The target was a TonB C-terminal domain-containing protein from Sphaerotilaceae, possibly one domain of a longer chain: MFERNKGAIYALYNRALREDPSLQGKVVLELKIAPAGDVVGVRIVSSELHASELEGKLLARVRQFDFGAKDVEQMVVSWPVDFLPS
The binder was an antibody Fv, and its starting VH and VL were: VH: EVQLVESGGGLVQPGGSLRLSCAASGFTVSSYDMNWVRQAPGKGLEWVSYILDGSSSTYYADSVKGRFTISRDNAKNSLYLQMNSLRAEDTAVYYCARETELESYDNSSFVMAYWGQGTLVTVSS VL: DIVMTQSPLSLPVTPGEPASISCRSSQSLLFGGFMILLDWYLQKPGQSPQLLIYLASKRASGVPDRFSGSGSGTDFTLKISRVEAEDVGVYYCMQSLKLFTFGQGTRLEIK

Co-folded model of the target and the binder:
């Protein structure tokens, strides 16, 4: 589900590294996904980044994801992401 | 329509200065990462400088660091390259280039999808 | 610094035949264990550069499917399955892992 979208948020991370090369850590996102596949809610459950600008950009970008229509009710899913430069 | 138009090139002596301009239309220049890339006559492309969107963070190739300054003017929707202490090896066509839209290229913020036509700088005695 | 080396530097081709261009980086271009920060640009005669391939293998908007990119780590290839007259120009690979570095270019010509 999330592997196709990991590149999108890693591009934001790569850009943030140019301003702060020390950025790394685990972020856990929680997504609310409508039956049509669009994201109707997103929040950060936890973050080791301590980088409010990057975290805001991550939330905005994830809000734009589309997972395609599902034959199910609204989903709430957890997405743990490790931000590591290597 | 995204358009970038460079200007300000010309003939200058070694040690001289020039300021290049890049007029942007079809987008707000402060909303995108912007680049200068140069090409010496008959040679390949060389990245020169980069300014991040929404901030004042700037980056330079080692060959121009300390001599060139990238900046933007949001009121004029323009990008600039101030070039000081010019050398013969700075002779090139200078292009400005903008990153692509997030949606168009999987959020690759370092992809230069839009380029101007270039402006020629000749450093010669 | 990351050095980008292209081969060949000059590539004469017969129309309708395939073409293959190699690019090698001095360091791995793999970011985050999965994202390959290698792009290809084309500069047609008298024109500004244009984006052709990004993330090693993805075609930019409007690029015909006869163009394909591949490779990983430090070795990358651009292929044109059937060269057309409009494909003439200089092809550059570029890394974006540490600032930007272009390869020296491969001039593709019709013979």
């Amino acid at each position: 589900m999330f592997e196709r979208n990991k590149g999108a948020i890693y591009a934001l991370y790569n850009r943030a590294l140019r301003e702060d090369p020390s950025l790394q850590g685990k972020v856990v996102l929680e997504l609310k996904i409508a039956p049509a596949g669009d994201v109707v809610g997103v929040r950060i459950v936890s973050s080791e980044l301590h980088a409010s600008e990057l975290e805001g950009k991550l939330l905005a970008r994830v809000r734009q994801f589309d997972f395609g229509a599902k034959d199910v009710e609204q989903m709430v899913v957890s997405w743990p992401v490790d931000f590591l430069p290597s | 329509e995204v358009q970038l138009v460079e200007s300000g090139g010309g003939l200058v002596q070694p040690g001289g200065s020039l300021r290049l301009s890049c007029a942007a239309s079809g987008f707000t220049v402060s909303s995108y990462d912007m680049n200068w890339v140069r090409q010496a006559p008959g040679k390949g492309l060389e990245w020169v400088s980069y300014i991040l969107d929404g901030s004042s963070s700037t980056y330079y190739a080692d060959s121009v660091k300390g001599r060139f300054t990238i900046s933007r003017d949001n009121a004029k929707n323009s990008l600039y390259l101030q070039m000081n202490s010019l050398r013969a090896e700075d002779t090139a066509v200078y292009y400005c280039a903008r990153e692509t839209e997030l949606e168009s290229y999987d959020n690759s913020s370092f992809v230069m999808a839009y380029w101007g036509q270039g402006t020629l700088v000749t450093v010669s005695s | 610094d990351i050095v980008m080396t292209q081969s060949p530097l000059s590539l004469p081709v017969t129309p309708g035949e395939p073409a293959s261009i190699s690019c090698r980086s001095s360091q791995s271009l793999l970011f985050g264990g999965f994202m390959i920060l290698l792009d290809w640009y084309l500069q047609k005669p008298g024109q500004s550069p244009q984006l052709l391939i990004y993330l090693a293998s993805k075609r930019a908007s409007g690029v015909p499917d006869r163009f394909s990119g591949s490779g990983s780590g430090t070795d990358f290839t651009l292929k044109i399955s059937r060269v057309e007259a409009e494909d003439v120009g200089v092809y550059y690979c570029m890394q974006s892992l540490k600032l930007f570095t272009f390869g020296q270019g491969t001039r593709l010509e019709i013979k």

Residues were counted sequentially along each chain shown, not by an antibody numbering scheme. The site lay mostly on target helices, running from Glu3 to Glu19 and taking in Glu53, Lys57 and Arg61, with a further patch near the C-terminus from Asp82 to Pro85. It mixed small and greasy residues (Gly7, Ala8, Ala11, Leu12, Leu17) with many charged ones, notably Arg15, Arg18, Lys57 and Arg61. In the starting model, VL Phe31 and Phe34 lay against the helix around target Tyr10, while VH Asp33 and Asp53 formed salt bridges with target Arg15. Structures and binding effects alike were computed by a prediction model, never measured, so whether any of these antibodies really binds is unknown.

The first mutant carried two VL mutations, Phe31Trp in CDR-L1 and Leu99Phe in CDR-L3. Phe31 had packed against target Tyr10, Tyr13, Asn14, Leu17 and Pro85, while Leu99 had made a backbone hydrogen bond to target Arg18. The double mutant was predicted to bind far worse, and the parent sequence was kept. The model found no reliable placement for either new side chain, so the contacts could not say which mutation was responsible.

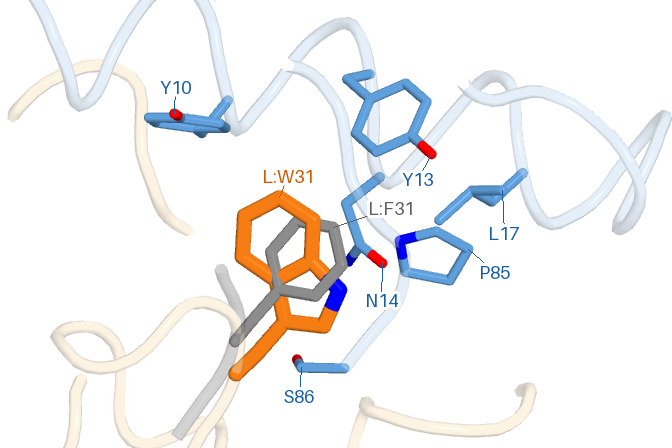
VL Phe31Trp with target Tyr10, Tyr13, Asn14, Leu17, Pro85 and Ser86; the old side chain is gray, the new one orange and the target blue. Each close-up shows one of several predicted models, with close polar atoms joined by dashes; the text follows the consensus of the predictions, so the two can differ.

Next came VL Ser96Asn, in CDR-L3. Ser96 had reached target Arg18 through a backbone hydrogen bond. This mutation was expected to help, and Asn96 joined the parent sequence. The gain was hard to trace: Asn96 made only slight contact with target Asn14 and Arg18. Elsewhere VH Leu102 now packed against target Arg61, while VH Ser109 let go of target Arg15.

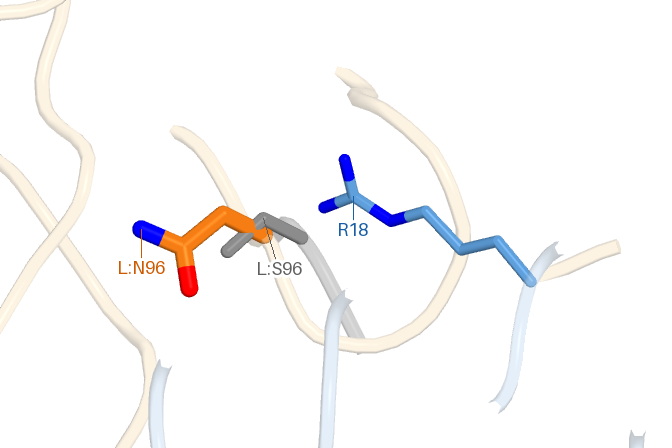
VL Ser96Asn beside target Arg18.

VL Phe34Met then changed a CDR-L1 residue whose ring had packed against target Lys6, Gly7 and Tyr10. The mutant was predicted to bind far worse and was dropped. Methionine is greasy too, but it has no ring, and the model could not place it with confidence, leaving the cause open.

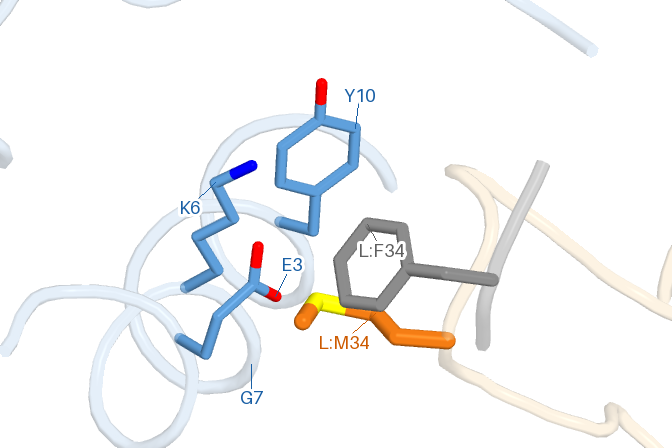
VL Phe34Met with target Glu3, Lys6, Gly7 and Tyr10.

VL Leu99Phe was now made alone. In the parent sequence, which already held Asn96, Leu99 made only marginal contact with target Arg18. The mutant was predicted to bind far better, and Phe99 was carried forward. The new ring packed against Arg18, plausibly because a large, flat side chain offers this long arginine more surface than leucine does. VH also shifted: Glu101 and Glu103 both formed salt bridges with target Arg61, and Tyr105 packed against target Arg4.

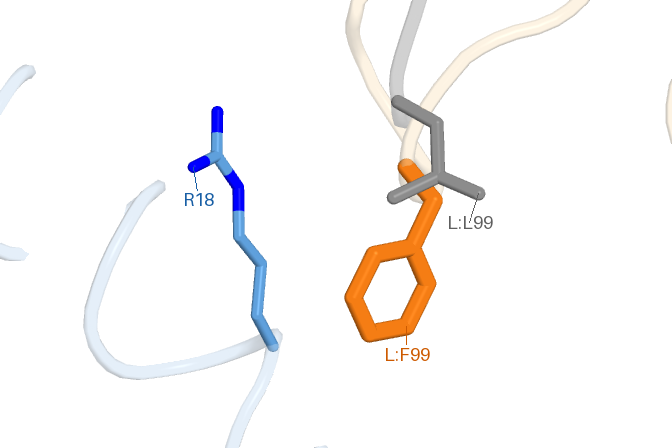
VL Leu99Phe beside target Arg18.

VH Ser108Arg, in CDR-H3, replaced a small residue that had rested on target Ala8. The mutant was predicted to bind about as well as the parent sequence, which stayed unchanged. Arg108 touched both Ala8 and target Arg61, but it brought one positive charge close to another, and the VH Glu103 salt bridge with Arg61 was lost. Added contact and unfavorable charge may roughly have cancelled.

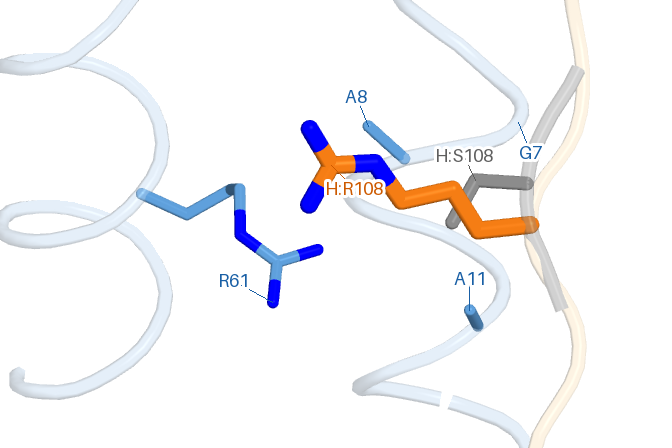
VH Ser108Arg with target Gly7, Ala8, Ala11 and Arg61.

Another double mutant paired VH Phe110Ser, in CDR-H3, with VL Phe99Gln. Phe110 had packed against target Ala11, Leu12 and Arg15, and Phe99 against target Arg18. Despite the loss of two aromatic rings, no real change in binding was predicted, and neither mutation was kept. Ser110 hardly met Arg18 and Gln99 held no steady contact. VH Leu52, however, now packed against target Arg15 and Arg18, and VH Ser55 hydrogen-bonded to target Glu19, which may have made up part of the loss.

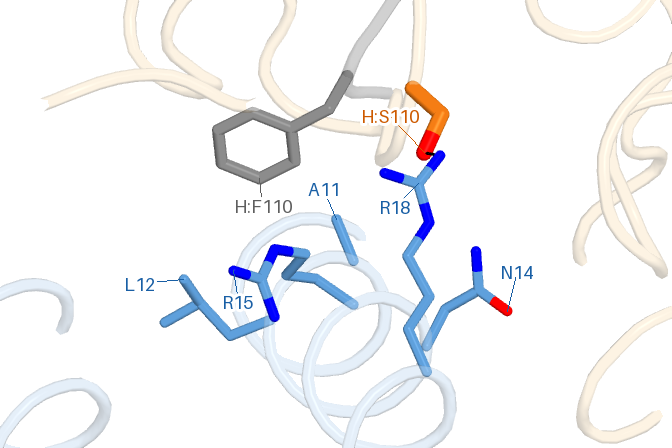
VH Phe110Ser with target Ala11, Leu12, Asn14, Arg15 and Arg18.

VH Tyr105Trp and VL Phe31Trp were also tried together. Tyr105, in CDR-H3, had packed against target Arg4 and bonded to it through its backbone; Phe31 still covered target Tyr10, Tyr13, Asn14, Leu17 and Pro85. This mutant was predicted to bind far worse, so the parent sequence stood. Neither tryptophan was placed with confidence, and the pair could not show which one did the harm.

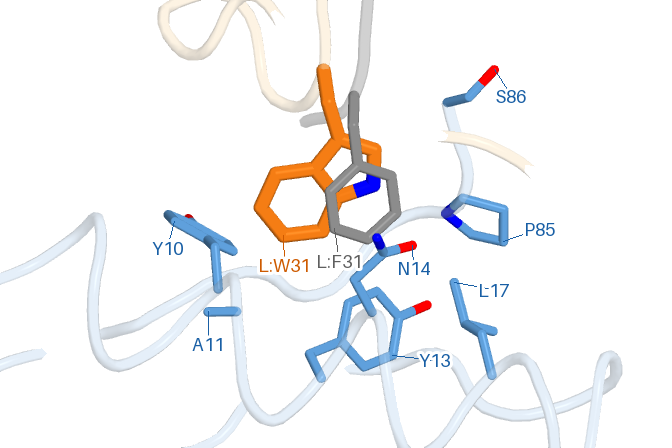
VL Phe31Trp, from the mutant that also carried VH Tyr105Trp, with target Tyr10, Ala11, Tyr13, Asn14, Leu17, Pro85 and Ser86.

VH Phe110Leu tested a smaller greasy side chain where Phe110 had met target Ala11, Leu12 and Arg15. It was expected to hurt, and phenylalanine was retained. Leu110 kept only the contact with Arg15, probably because it is smaller and covers less of the surface.

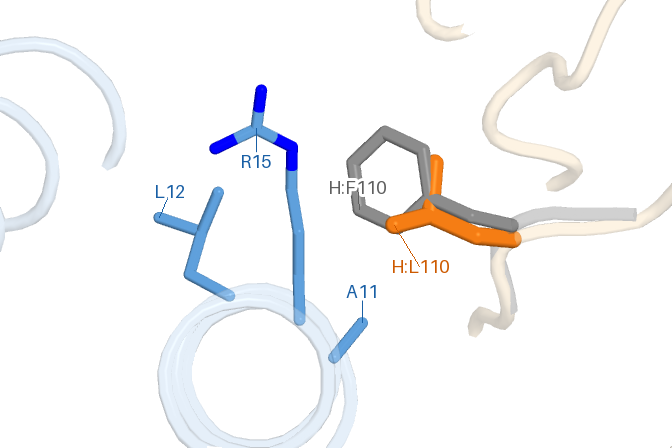
VH Phe110Leu with target Ala11, Leu12 and Arg15.

VL Phe34Ile returned to the CDR-L1 ring that packed against target Lys6, Gly7 and Tyr10. The mutant was predicted to bind far worse and was set aside. Ile34 still touched Lys6 and Tyr10 but no longer Gly7, and the backbone bond between VL Gly32 and target Pro85 disappeared. Losing the flat ring may have contributed.

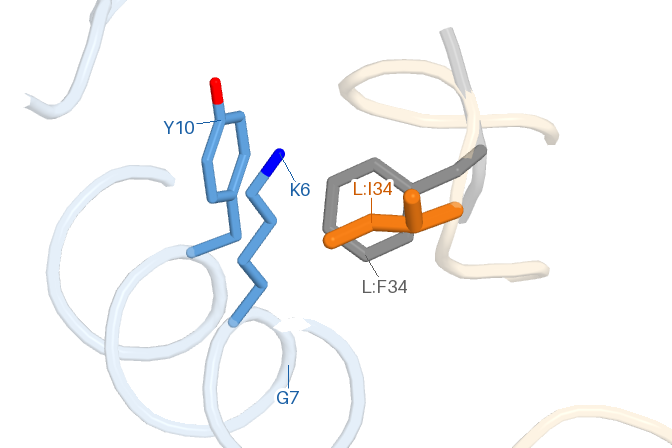
VL Phe34Ile with target Lys6, Gly7 and Tyr10.

VL Phe31Met replaced the other CDR-L1 ring, the one lying against target Tyr10, Tyr13, Asn14, Leu17 and Pro85. Binding was predicted to be about the same, and the mutation was not adopted. Met31 kept every one of these contacts except Pro85, which suggests that a long, flexible, greasy side chain could do most of the ring's work here.

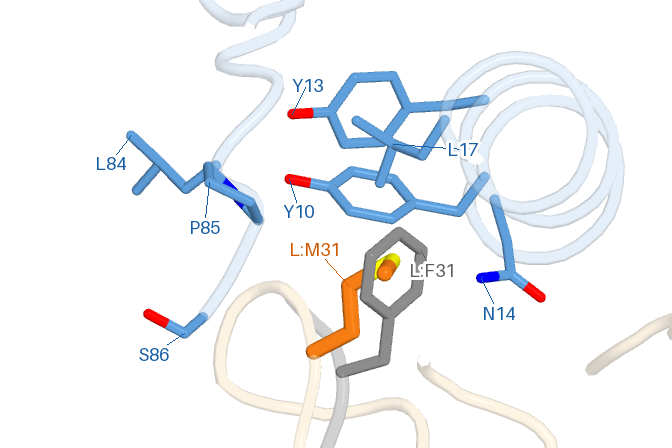
VL Phe31Met with target Tyr10, Tyr13, Asn14, Leu17, Leu84, Pro85 and Ser86.

VL Phe34Tyr kept the ring over target Lys6, Gly7 and Tyr10 and added a hydroxyl group. It was predicted to bind far worse, and Phe34 remained. Yet Tyr34 preserved all three packing contacts and even hydrogen-bonded to the backbone of Lys6 and Gly7. The contacts did not explain the result, beyond showing that extra hydrogen bonds need not mean a better prediction.

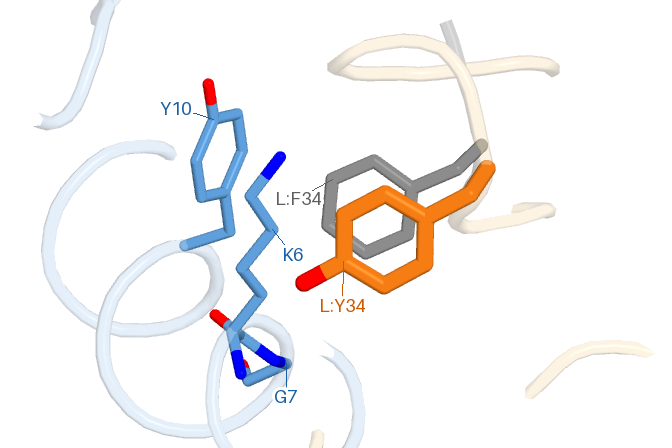
VL Phe34Tyr with target Lys6, Gly7 and Tyr10.

VL Gly32Gln, also in CDR-L1, gave a side chain to a residue that had none and had met target Pro85 only backbone to backbone. The mutant was predicted to bind better, and Gln32 entered the parent sequence. It packed against target Tyr10, Tyr13 and Leu84 and hydrogen-bonded to the backbone of Leu84. A likely reason is that glutamine is long enough to add contact and polar enough to bond with exposed backbone.

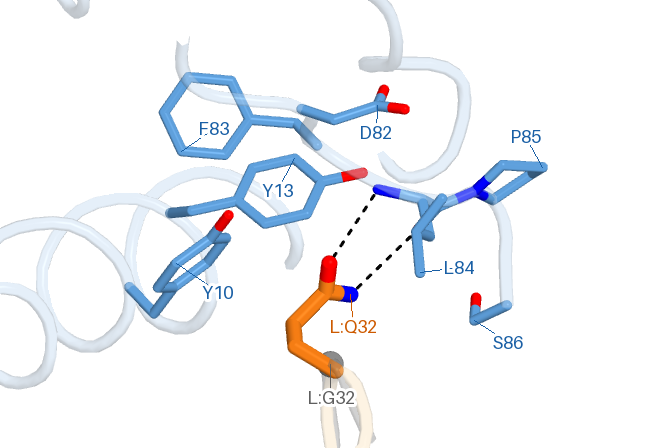
VL Gly32Gln with target Tyr10, Tyr13, Asp82, Phe83, Leu84, Pro85 and Ser86.

VL Phe99Leu put the original leucine back where Phe99 packed against target Arg18. The mutant was predicted to bind worse, and phenylalanine stayed. Leu99 held no steady contact with the target, in keeping with its smaller size. VH Phe110 also lost target Ala11 and Leu12, although VH Leu52 gained Arg15 and Arg18.

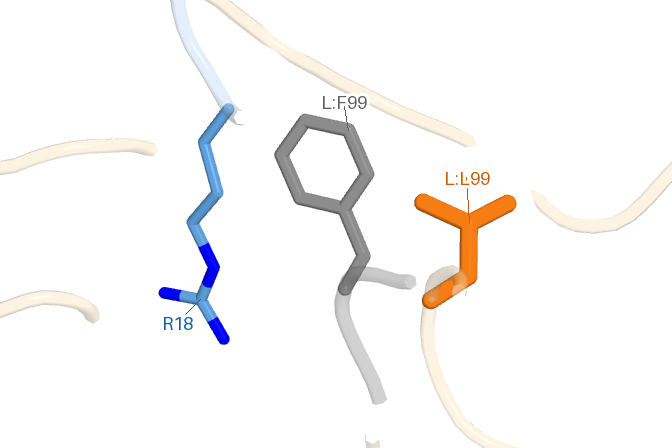
VL Phe99Leu beside target Arg18.

VH Glu103Arg reversed a charge in CDR-H3, where Glu103 had packed against target Arg61 and formed a salt bridge with it. The predicted binding hardly moved, and glutamate was kept. Arg103 faced a like charge at Arg61 but still packed against it and hydrogen-bonded to target Gln64, which perhaps offset the lost salt bridge.

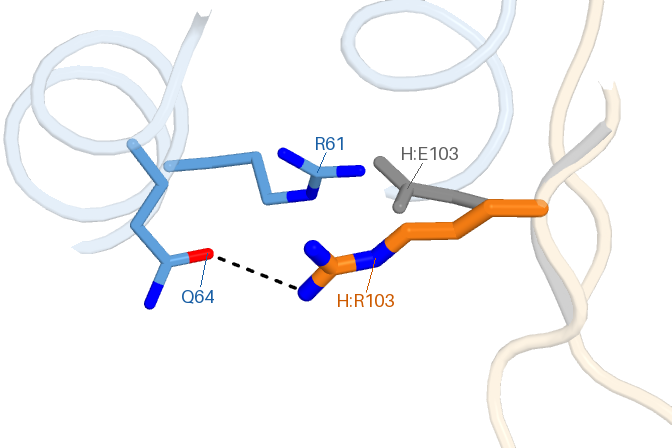
VH Glu103Arg with target Arg61 and Gln64.

VH Leu52Glu, in CDR-H2, and VH Ser109Phe, in CDR-H3, were made together. Leu52 had packed against target Glu19, while Ser109 had only grazed target Ala11. The double mutant was predicted to bind better, and both mutations were carried forward. Glu52 formed a salt bridge with target Lys57, though it sat near the like charges of Glu19 and Glu53; Phe109 packed against Ala11, Asn14 and Arg15. VH Glu99 gained a salt bridge with Arg15 as Asp33 and Asp53 lost theirs. Both new side chains could plausibly have helped, but their shares were not separated.

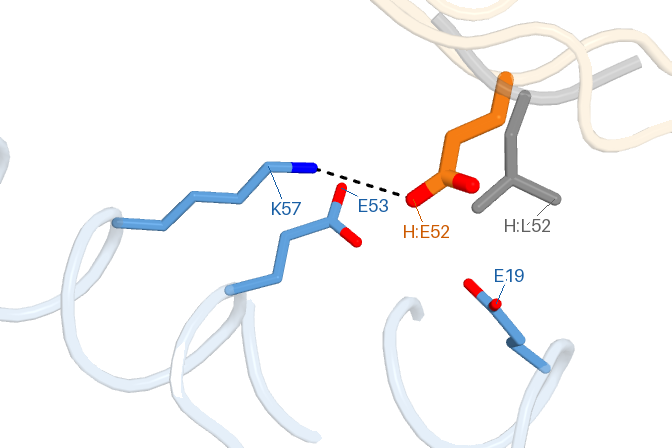
VH Leu52Glu with target Glu19, Glu53 and Lys57.

This last mutant was the best of the series. It carried VL Gln32, Asn96 and Phe99 with VH Glu52 and Phe109, and was predicted to bind far better than the starting antibody: VH: EVQLVESGGGLVQPGGSLRLSCAASGFTVSSYDMNWVRQAPGKGLEWVSYIEDGSSSTYYADSVKGRFTISRDNAKNSLYLQMNSLRAEDTAVYYCARETELESYDNSFFVMAYWGQGTLVTVSS VL: DIVMTQSPLSLPVTPGEPASISCRSSQSLLFQGFMILLDWYLQKPGQSPQLLIYLASKRASGVPDRFSGSGSGTDFTLKISRVEAEDVGVYYCMQNLKFFTFGQGTRLEIK

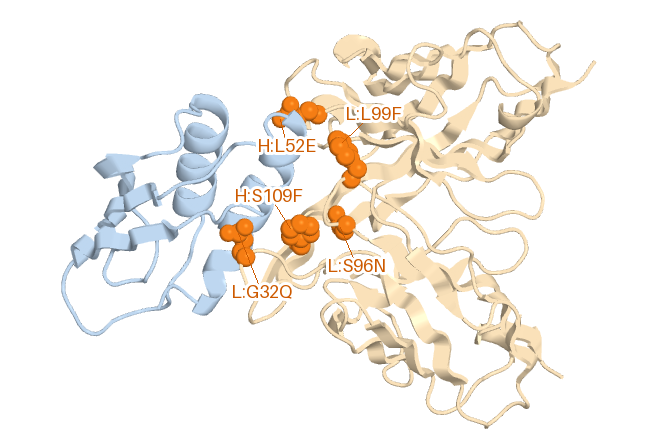
The whole final complex, target pale blue and binder pale orange, with side chains that differ from the start shown as orange spheres.

For this target, the predictions favored greasy side chains over the helix, aromatic ones above all, ringed by polar and acidic ones. VL position 34 was the strictest: phenylalanine outscored methionine, isoleucine and tyrosine by a wide margin. At VL 31, phenylalanine and methionine were about equal; tryptophan appeared only in two poor double mutants, so it is a doubtful choice rather than a proven fault. VL 99 favored phenylalanine over leucine, in line with its packing on Arg18. VH 110 favored phenylalanine over leucine, though serine there, paired with VL Phe99Gln, cost little.

VL 32 rewarded glutamine, which could both pack and hydrogen-bond near Leu84, and asparagine was preferred to serine at VL 96 for reasons the contacts left unclear. Around Arg15, Lys57 and Arg61, acidic VH side chains supplied salt bridges in the final model, including those from Glu52, Glu99 and Glu101. Placing arginine near Arg61, at VH 103 or 108, brought no predicted gain. Glutamate at VH 52 and phenylalanine at VH 109 are best treated as a pair until each is tested alone. Above all, the predictions advised against disturbing VL Phe34, and against judging a mutation by its count of hydrogen bonds.